Scientist: How does a small binder cover exposed hydrophobic side chains while also satisfying the acidic and backbone groups beside them? That is the problem at this site on a nucleotidyltransferase domain protein from Campylobacter.

The target sequence is: MPTKDEILNFLRELKPELESFGIYKVGLFGSYAKGRANIASDIDVAIESSKQTIARLGGGMRAFIYLDELRGRIANKFKISVDLCDTASMSDKKKLKLLEGAIYV

The starting minibinder, of 87 residues, is: MDREAVARLAERLSESASERTLDQLIAYLREDKDPEALAEIAEALNSYPARSDGMVALYYAIAELLRRAGYDVEVEYDDRGHLAVRV

Predicted structure:
């Protein structure tokens, strides 16, 4: 199992690419961020897209495909299922619950 | 749009997508102004049964977005019980 720090370091490596598409918040949440992960745990990654994300990637469908491929890159790096969560569409109440203990890079 | 990328996405969604993932896709599709992108993902998804409430919701959301874009869209279940979006 990867460590929290190993995952965070990889997210830091990805951040300049994500910033070029208007994604300035990138973080780890869930069991890995809380130190409670087991062999069945997914890696839970949060990003926050923007209108610039959609525009720079050429539309909502293209942007979703990019983020799904990004999810795959993280999953391949660690050989663990990744849940890539875009928080842009979430209510503030849902963000507080889901992202408790999140670590942003 | 890369048709292979759309096909790969449709396959992944049909196999393993969570409701959160499907809700996120719907939100992204609402940001598309190009109905060709909506039609393309609908066509790719028509190859797969809608096995979950989230997948059914995705099919209906795509149909609604196409109607709002001015398409004459027929939404129906076929003989197999699969949702088919016809543009």
């Amino acid at each position: 199992m990867p460590t929290k720090d190993e995952i965070l370091n990889f997210l830091r490596e990805l951040k300049p690419e994500l910033e070029s598409f208007g994604i300035y918040k990138v973080g780890l949440f869930g069991s890995y961020a809380k130190g409670r992960a087991n062999i069945a745990s997914d890696i839970d990654v949060a990003i926050e897209s923007s209108k610039q994300t959609i525009a720079r990637l050429g539309g909502g469908m293209r942007a979703f495909i990019y983020l799904d491929e990004l999810r795959g890159r993280i999953a391949n790096k660690f050989k663990i299922s990744v849940d890539l969560c875009d928080t842009a569409s979430m209510s503030d109440k849902k963000k507080l619950k889901l992202l408790e203990g999140a670590i942003y890079v | 749009m890369d048709r292979e990328a759309v096909a790969r996405l449709a396959e992944r969604l049909s196999e393993s997508a969570s409701e959160r993932t499907l809700d996120q896709l719907i939100a992204y599709l609402r940001e598309d102004k190009d109905p060709e992108a909506l039609a393309e993902i609908a066509e790719a998804l028509n190859s797969y049964p809608a096995r979950s409430d989230g997948m059914v919701a995705l099919y209906y959301a795509i149909a609604e977005l196409l109607r709002r874009a001015g398409y004459d869209v027929e939404v129906e279940y076929d003989d197999r019980g699969h949702l088919a979006v016809r543009v």

Colleague: The structures and binding outcomes here are all computer predictions, not measurements. Each mutant is compared with the parent, meaning the best design so far.

Scientist: The binder's Leu29, in helix 2, rests against the target's Met61. What does L29F do?

Colleague: It brings a large predicted loss. Phe29 still meets Met61, but the binder's Asp32 loses its contact with target Gly59 and its hydrogen bond to the Gly60 backbone. The bulkier ring may displace the neighbouring binder loop.

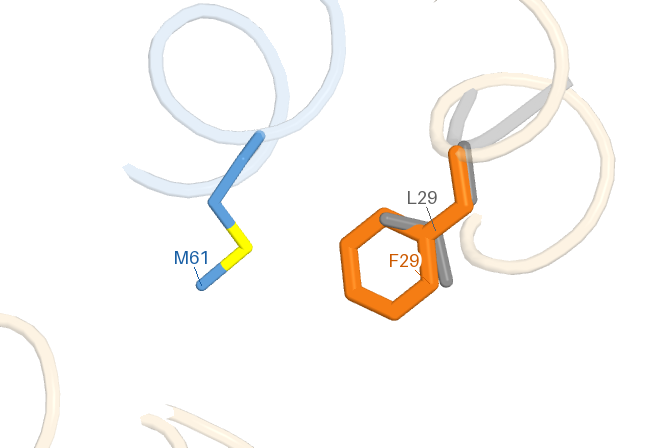
L29F is shown beside target Met61, with the old side chain in gray, the new one in orange and the target in blue. Dashes in these pictures mark polar contacts in a single prediction; the text goes by what most predictions agree on, which may be fewer bonds.

Scientist: Binder Arg20, also in helix 2, forms a salt bridge with Asp83 on a target strand. How does R20Y fare?

Colleague: It comes out behind in the prediction. Tyr20 touches the target's Cys85 and Met90 and hydrogen-bonds to its Asp86 backbone, but in this parent those contacts apparently do not repay the lost charge pair.

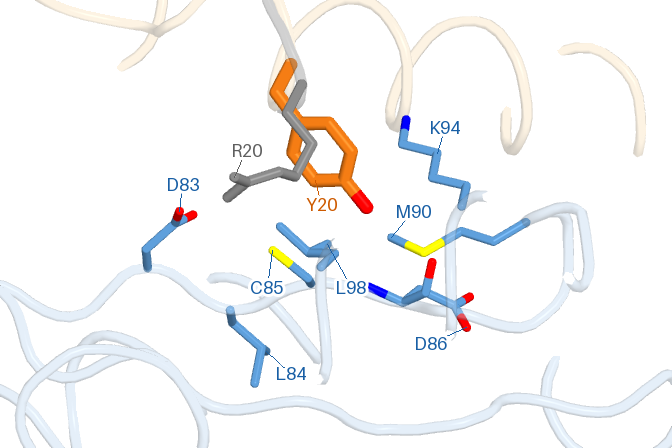
R20Y is shown with target residues including Asp83, Cys85, Asp86 and Met90.

Scientist: And R20K, replacing the same partner of target Asp83?

Colleague: Predicted affinity falls. Lys20 keeps the salt bridge and touches target Cys85, while binder Tyr28 loses its hydrogen bond to target Ser49. Positive charge alone seems insufficient to reproduce the way arginine sits here.

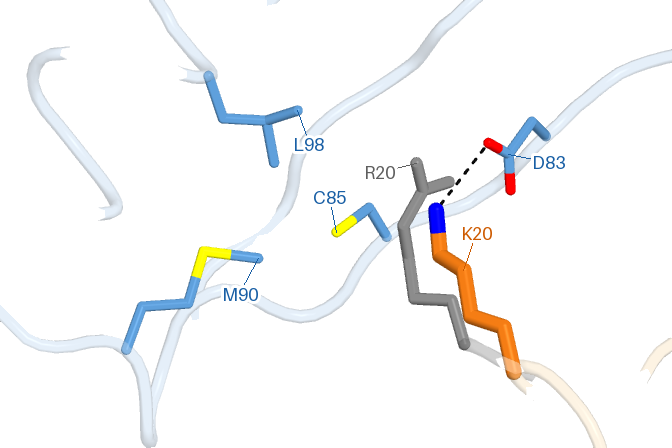
R20K is shown with target Asp83, Cys85, Met90 and Leu98.

Scientist: Back at binder Leu29, against target Met61, what about L29V?

Colleague: That is a predicted loss. Val29 only grazes Met61, although binder Met1 gains contact with target Ile65. Valine is probably too short to fill the space leucine occupies.

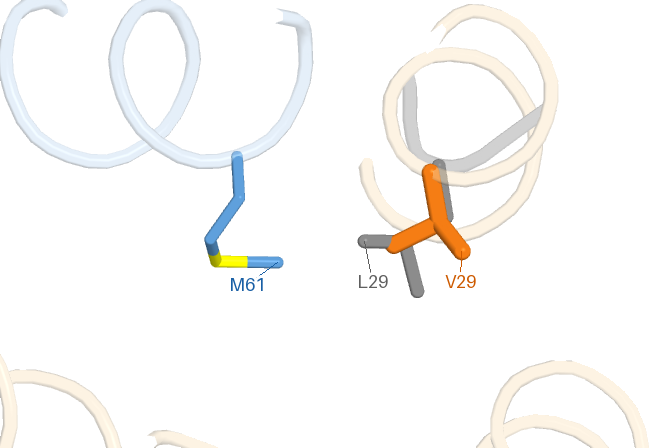
L29V is shown next to target Met61.

Scientist: What if L29S replaces that leucine beside target Met61?

Colleague: The modelled interface deteriorates sharply. Ser29 hardly reaches Met61. Binder Asp32 and Leu38 now touch that methionine, and binder Met1 meets target Ile65, without making up the difference. Together, the substitutions suggest that both leucine's shape and its hydrophobicity matter, so Leu29 stays.

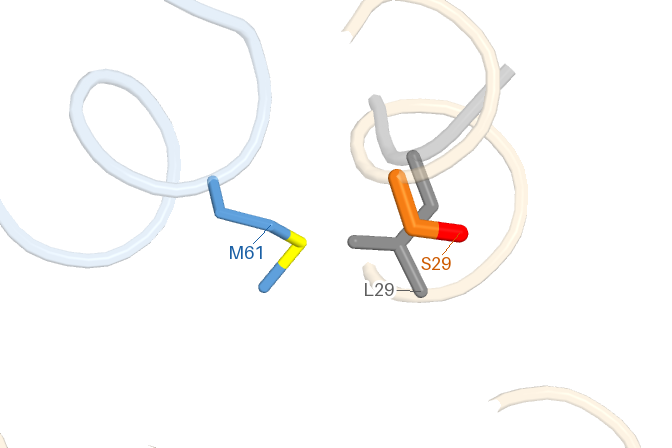
L29S is shown next to target Met61.

Scientist: Ile41, in the binder's helix 3, also lies against target Met61. What happens with I41Q?

Colleague: The mutant comes out far behind in the prediction. It has no reliable placement on the target, so its contacts cannot be read. A polar amide may be a poor substitute for hydrocarbon next to methionine.

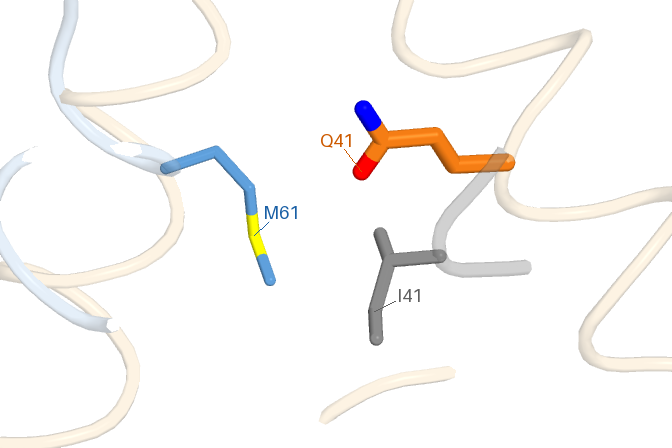
I41Q is laid onto the parent's pose beside target Met61.

Scientist: Binder Glu31, in helix 2, pairs with the target's Lys51 and touches its Ile54. How does E31G compare?

Colleague: The predicted loss is large, and the bound arrangement is too uncertain to describe. Glycine removes the side chain and makes a helix more flexible, and either effect could contribute.

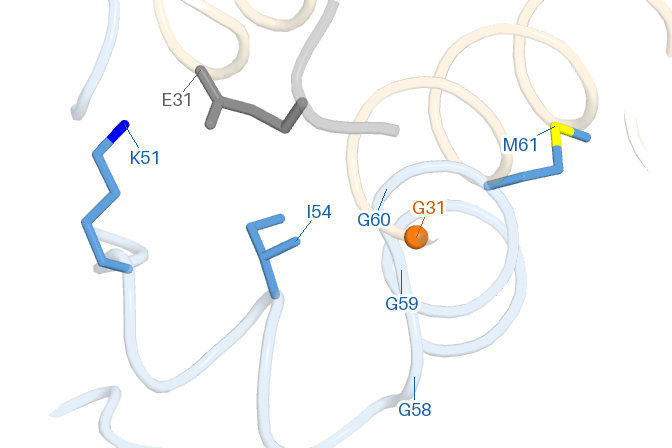
E31G is laid onto the parent's pose, with target residues including Lys51 and Ile54.

Scientist: Asp32, in the following binder loop, touches target Gly59 and Gly60 and hydrogen-bonds to the backbone of Gly60 and Met61. What does D32E give?

Colleague: A predicted gain, and this mutant becomes the parent. Glu32 keeps the backbone hydrogen bonds but no longer presses against the glycines. Its extra methylene may let the carboxylate reach the start of that target helix with less crowding.

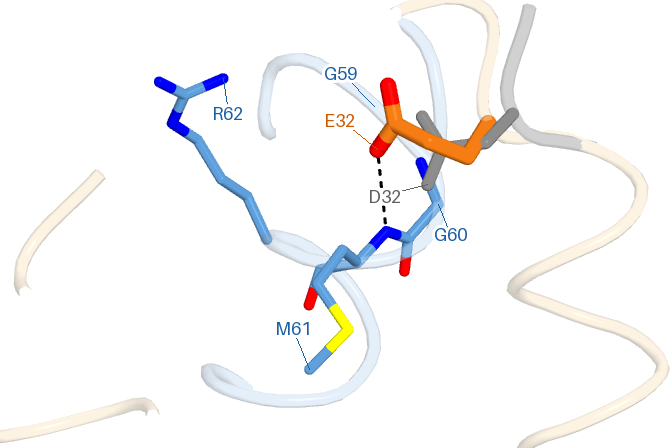
D32E is shown with target Gly59, Gly60, Met61 and Arg62.

Scientist: In the binder's helix 2, Gln24 hydrogen-bonds to the backbone of target Asp86. What about Q24T?

Colleague: Predicted affinity rises, so the parent now carries D32E/Q24T. Thr24 keeps that bond and fits against target Phe64 and Asp86. Binder Ser18 gains a hydrogen bond to target Asp83, while binder Arg20 reaches target Phe29 and forms a salt bridge with Asp44.

In exchange, the binder's Arg8 and Glu31 lose their salt bridges to target Glu69 and Lys51, and its Tyr28 loses the bond to target Ser49. Threonine offers both a hydroxyl and a methyl group on a short side chain, which plausibly lets helix 2 settle closer to the target's strands.

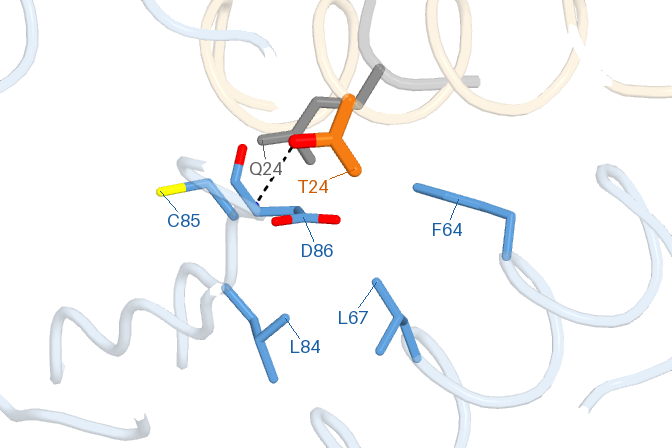
Q24T is shown with target Phe64, Leu67, Leu84, Cys85 and Asp86.

Scientist: Binder Tyr28, in helix 2, nestles among target Ile54, Gly60, Ala63, Phe64, Leu67 and Asp86, and hydrogen-bonds to that aspartate. What does Y28R do?

Colleague: Predicted affinity falls steeply. Arg28 forms a salt bridge with Asp86, bonds to target Ser49 and still touches Gly60 and Phe64, but leaves Ile54, Ala63 and Leu67. Binder Thr21 also loses its hold on target Phe64, Asp83 and Leu84, although binder Val6 picks up target Met61. A flexible, charged chain probably cannot fill this largely nonpolar pocket as the ring does.

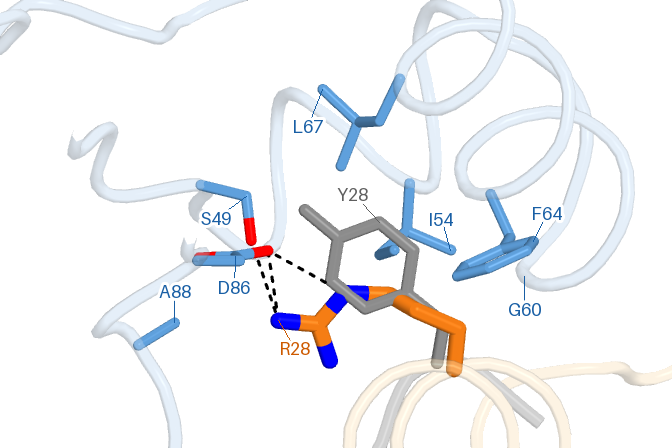
Y28R is shown with target residues including Ser49, Ile54, Phe64 and Asp86.

Scientist: Returning to binder Ile41 and its contact with target Met61, how does I41L fare?

Colleague: It is about level in the prediction, so the parent stays. Leu41 maintains the contact, and binder Val6 and Glu32 now touch Met61 too. Either branched hydrocarbon seems adequate here, unlike glutamine.

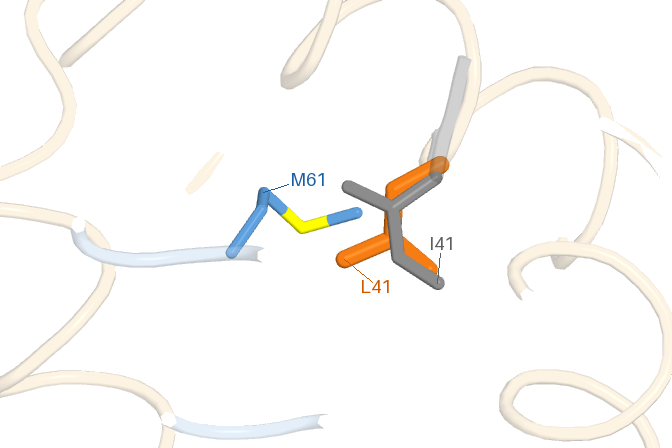
I41L is shown beside target Met61.

Scientist: Binder Arg20 now bridges to target Asp44 and Asp83 and lies along Phe29, Cys85 and Leu98. What does R20Y do in this parent?

Colleague: Predicted affinity is essentially unchanged, and arginine is retained. Tyr20 gives up the salt bridges and leans on target Cys85, Lys94 and Leu98. The ring's contacts may compensate in this arrangement. The same mutation is a predicted loss in the starting design, so its effect depends on the surrounding sequence.

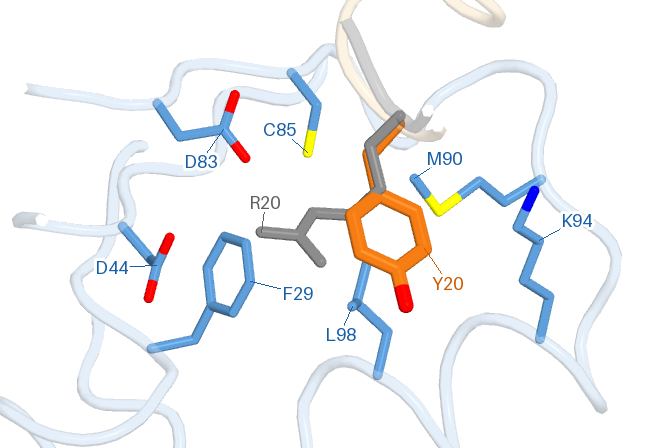
R20Y is shown with target residues including Asp44, Asp83, Cys85, Lys94 and Leu98.

Scientist: Binder Glu19, in helix 2, has no persistent partner on the target. What about E19D?

Colleague: The prediction hardly moves. Asp19 has no lasting contact either, so shortening this acid presumably leaves the interface alone.

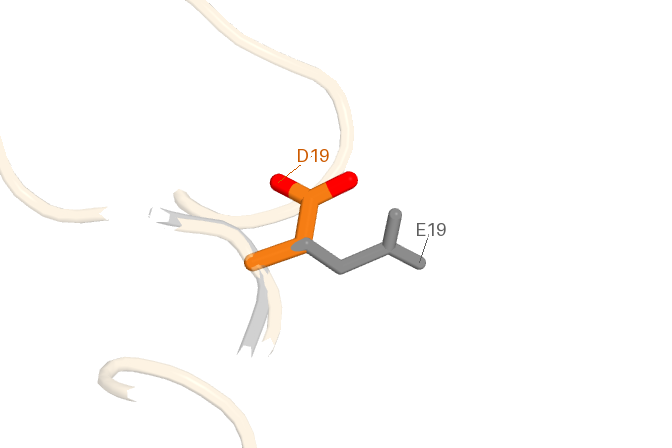
E19D is shown with no target residue close enough to draw.

Scientist: Leu25, in the same binder helix, sits against target Phe64. What follows from L25I?

Colleague: There is no clear predicted gain or loss. Ile25 still meets Phe64, although binder Thr21 loses contact with that ring. The position appears to tolerate different branching when size and hydrophobicity are preserved.

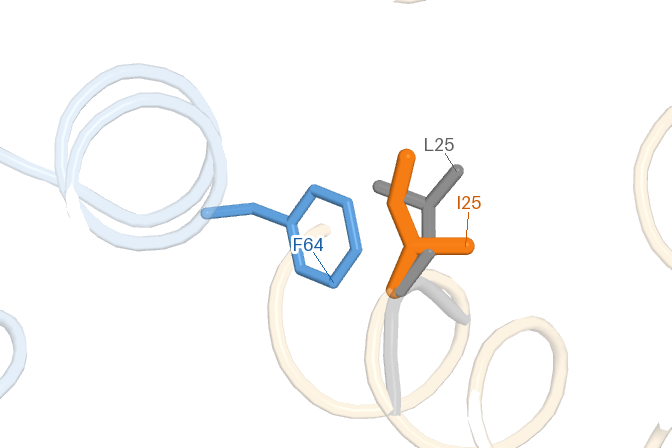
L25I is shown beside target Phe64.

Scientist: Binder Asp23, also in helix 2, forms a salt bridge with target Lys94. How does D23S compare?

Colleague: It comes out roughly even in the prediction. Ser23 makes no consistent target contact, which suggests that the salt bridge adds little. Charge pairs near water often barely repay the cost of shedding their hydration.

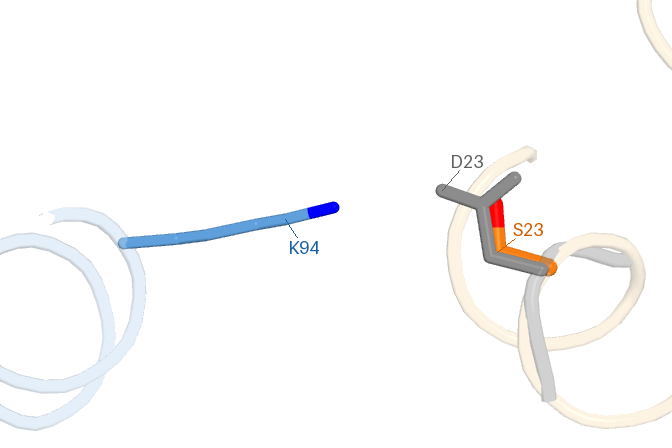
D23S is shown with target Lys94.

Scientist: Binder Glu31 now touches only target Ile54. What does E31V do?

Colleague: Predicted affinity holds steady. Val31 also touches Ile54, so the charge seems dispensable in this parent. Glycine's large predicted loss may reflect missing bulk or a loosened helix, though that comparison uses the starting design, which has the bridge to target Lys51.

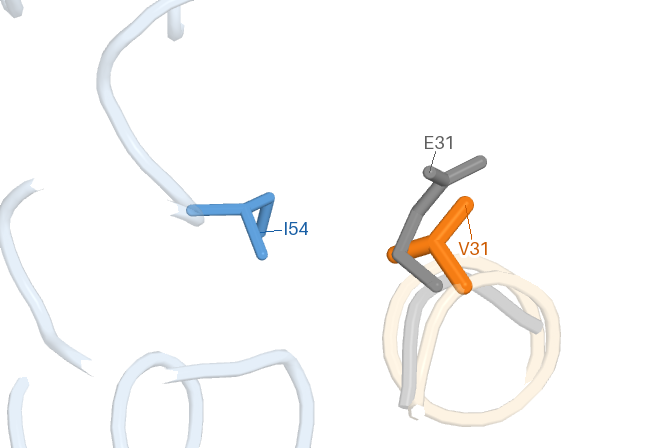
E31V is shown beside target Ile54.

Scientist: Glu40, in the binder's helix 3, makes no regular contact with the target. And E40A?

Colleague: Mutant and parent are much the same in the prediction. Ala40 also stays out of the interface, and alanine generally suits a helix, so probably little is disturbed.

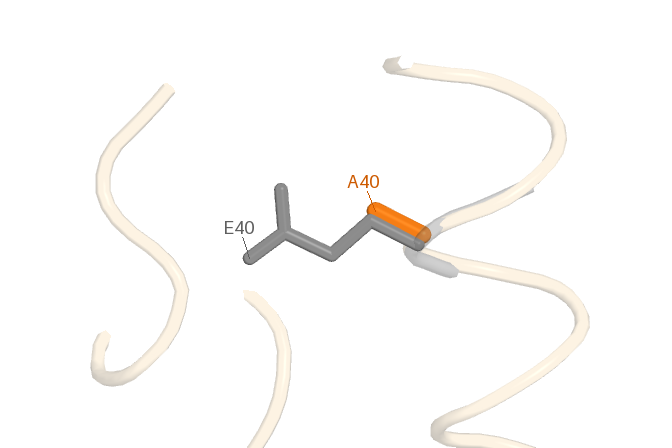
E40A is shown without any target residue in drawing range.

Scientist: Binder Lys33, in the loop after helix 2, also lacks a stable target partner. What happens with K33R?

Colleague: The modelled interface is about as good as before. Arg33 finds no lasting partner, and trading one positive side chain for another here seems to matter little.

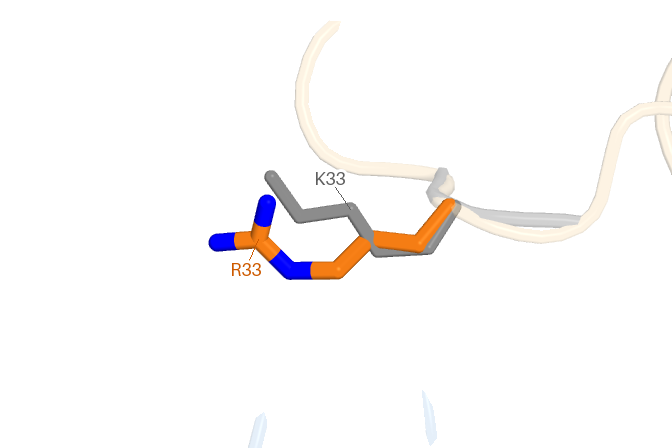
K33R is shown with no target residue near enough to include.

Scientist: Binder Thr24 contacts target Phe64 and Asp86 and bonds to the latter's backbone. What does T24R give?

Colleague: The modelled interface deteriorates greatly. Arg24 still touches Asp86 but loses the hydrogen bond and the Phe64 contact. Binder Ser18 lets go of target Asp83, and binder Arg20 of target Phe29 and Asp44. The binder's Arg8, Tyr28 and Glu31 regain their links to target Glu69, Ser49 and Lys51, respectively. This resembles the pattern with glutamine, suggesting that long side chains here keep helix 2 from seating as it does with threonine.

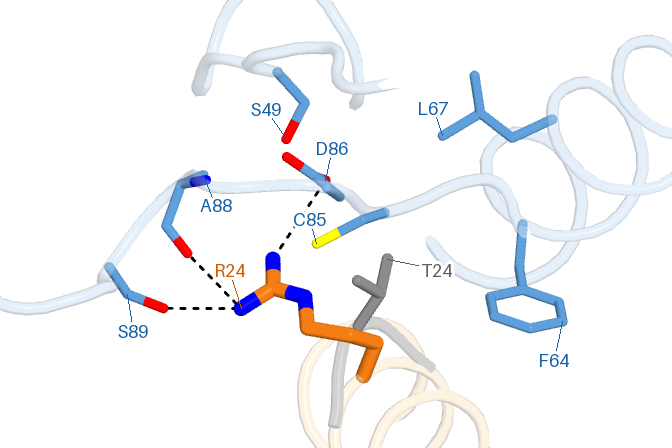
T24R is shown with target residues including Ser49, Phe64 and Asp86.

Scientist: Which design stands best overall?

Colleague: D32E/Q24T, which comes out far ahead of the start in the prediction and has a confidently modelled interface.

Its sequence is: MDREAVARLAERLSESASERTLDTLIAYLREEKDPEALAEIAEALNSYPARSDGMVALYYAIAELLRRAGYDVEVEYDDRGHLAVRV

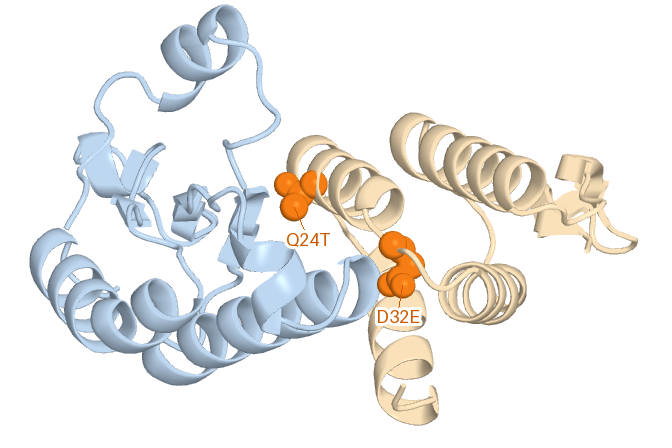
The final complex has the target in pale blue and the binder in pale orange, with the D32E/Q24T side chains as orange spheres.

Scientist: So what does this target want from a binder?

Colleague: The predictions favor a helix spanning the target's hydrophobic patch and its acidic strands. On the binder, Tyr28 fills the pocket by target Phe64 and bonds to Asp86, while compact Thr24 combines nonpolar contact with a backbone hydrogen bond. The binder's Ser18, Arg20 and Thr21 engage target Asp83, although tyrosine does about as well at position 20 in this design. In the binder loop, glutamate is preferred to aspartate at 32 for reaching the backbone of target Gly60 and Met61.

Leucine or isoleucine suits binder positions 25 and 41, against target Phe64 and Met61. Leucine is favored at 29 in the starting design, though it is not among the final interface contacts. Binder positions 19, 23, 33 and 40 tolerate the substitutions tried, and 31 accepts valine. The predictions argue against arginine at 24 or 28, glutamine at 41, glycine at 31, and a smaller or aromatic side chain at 29. Here they favor preserving a close fit over adding a salt bridge at its expense.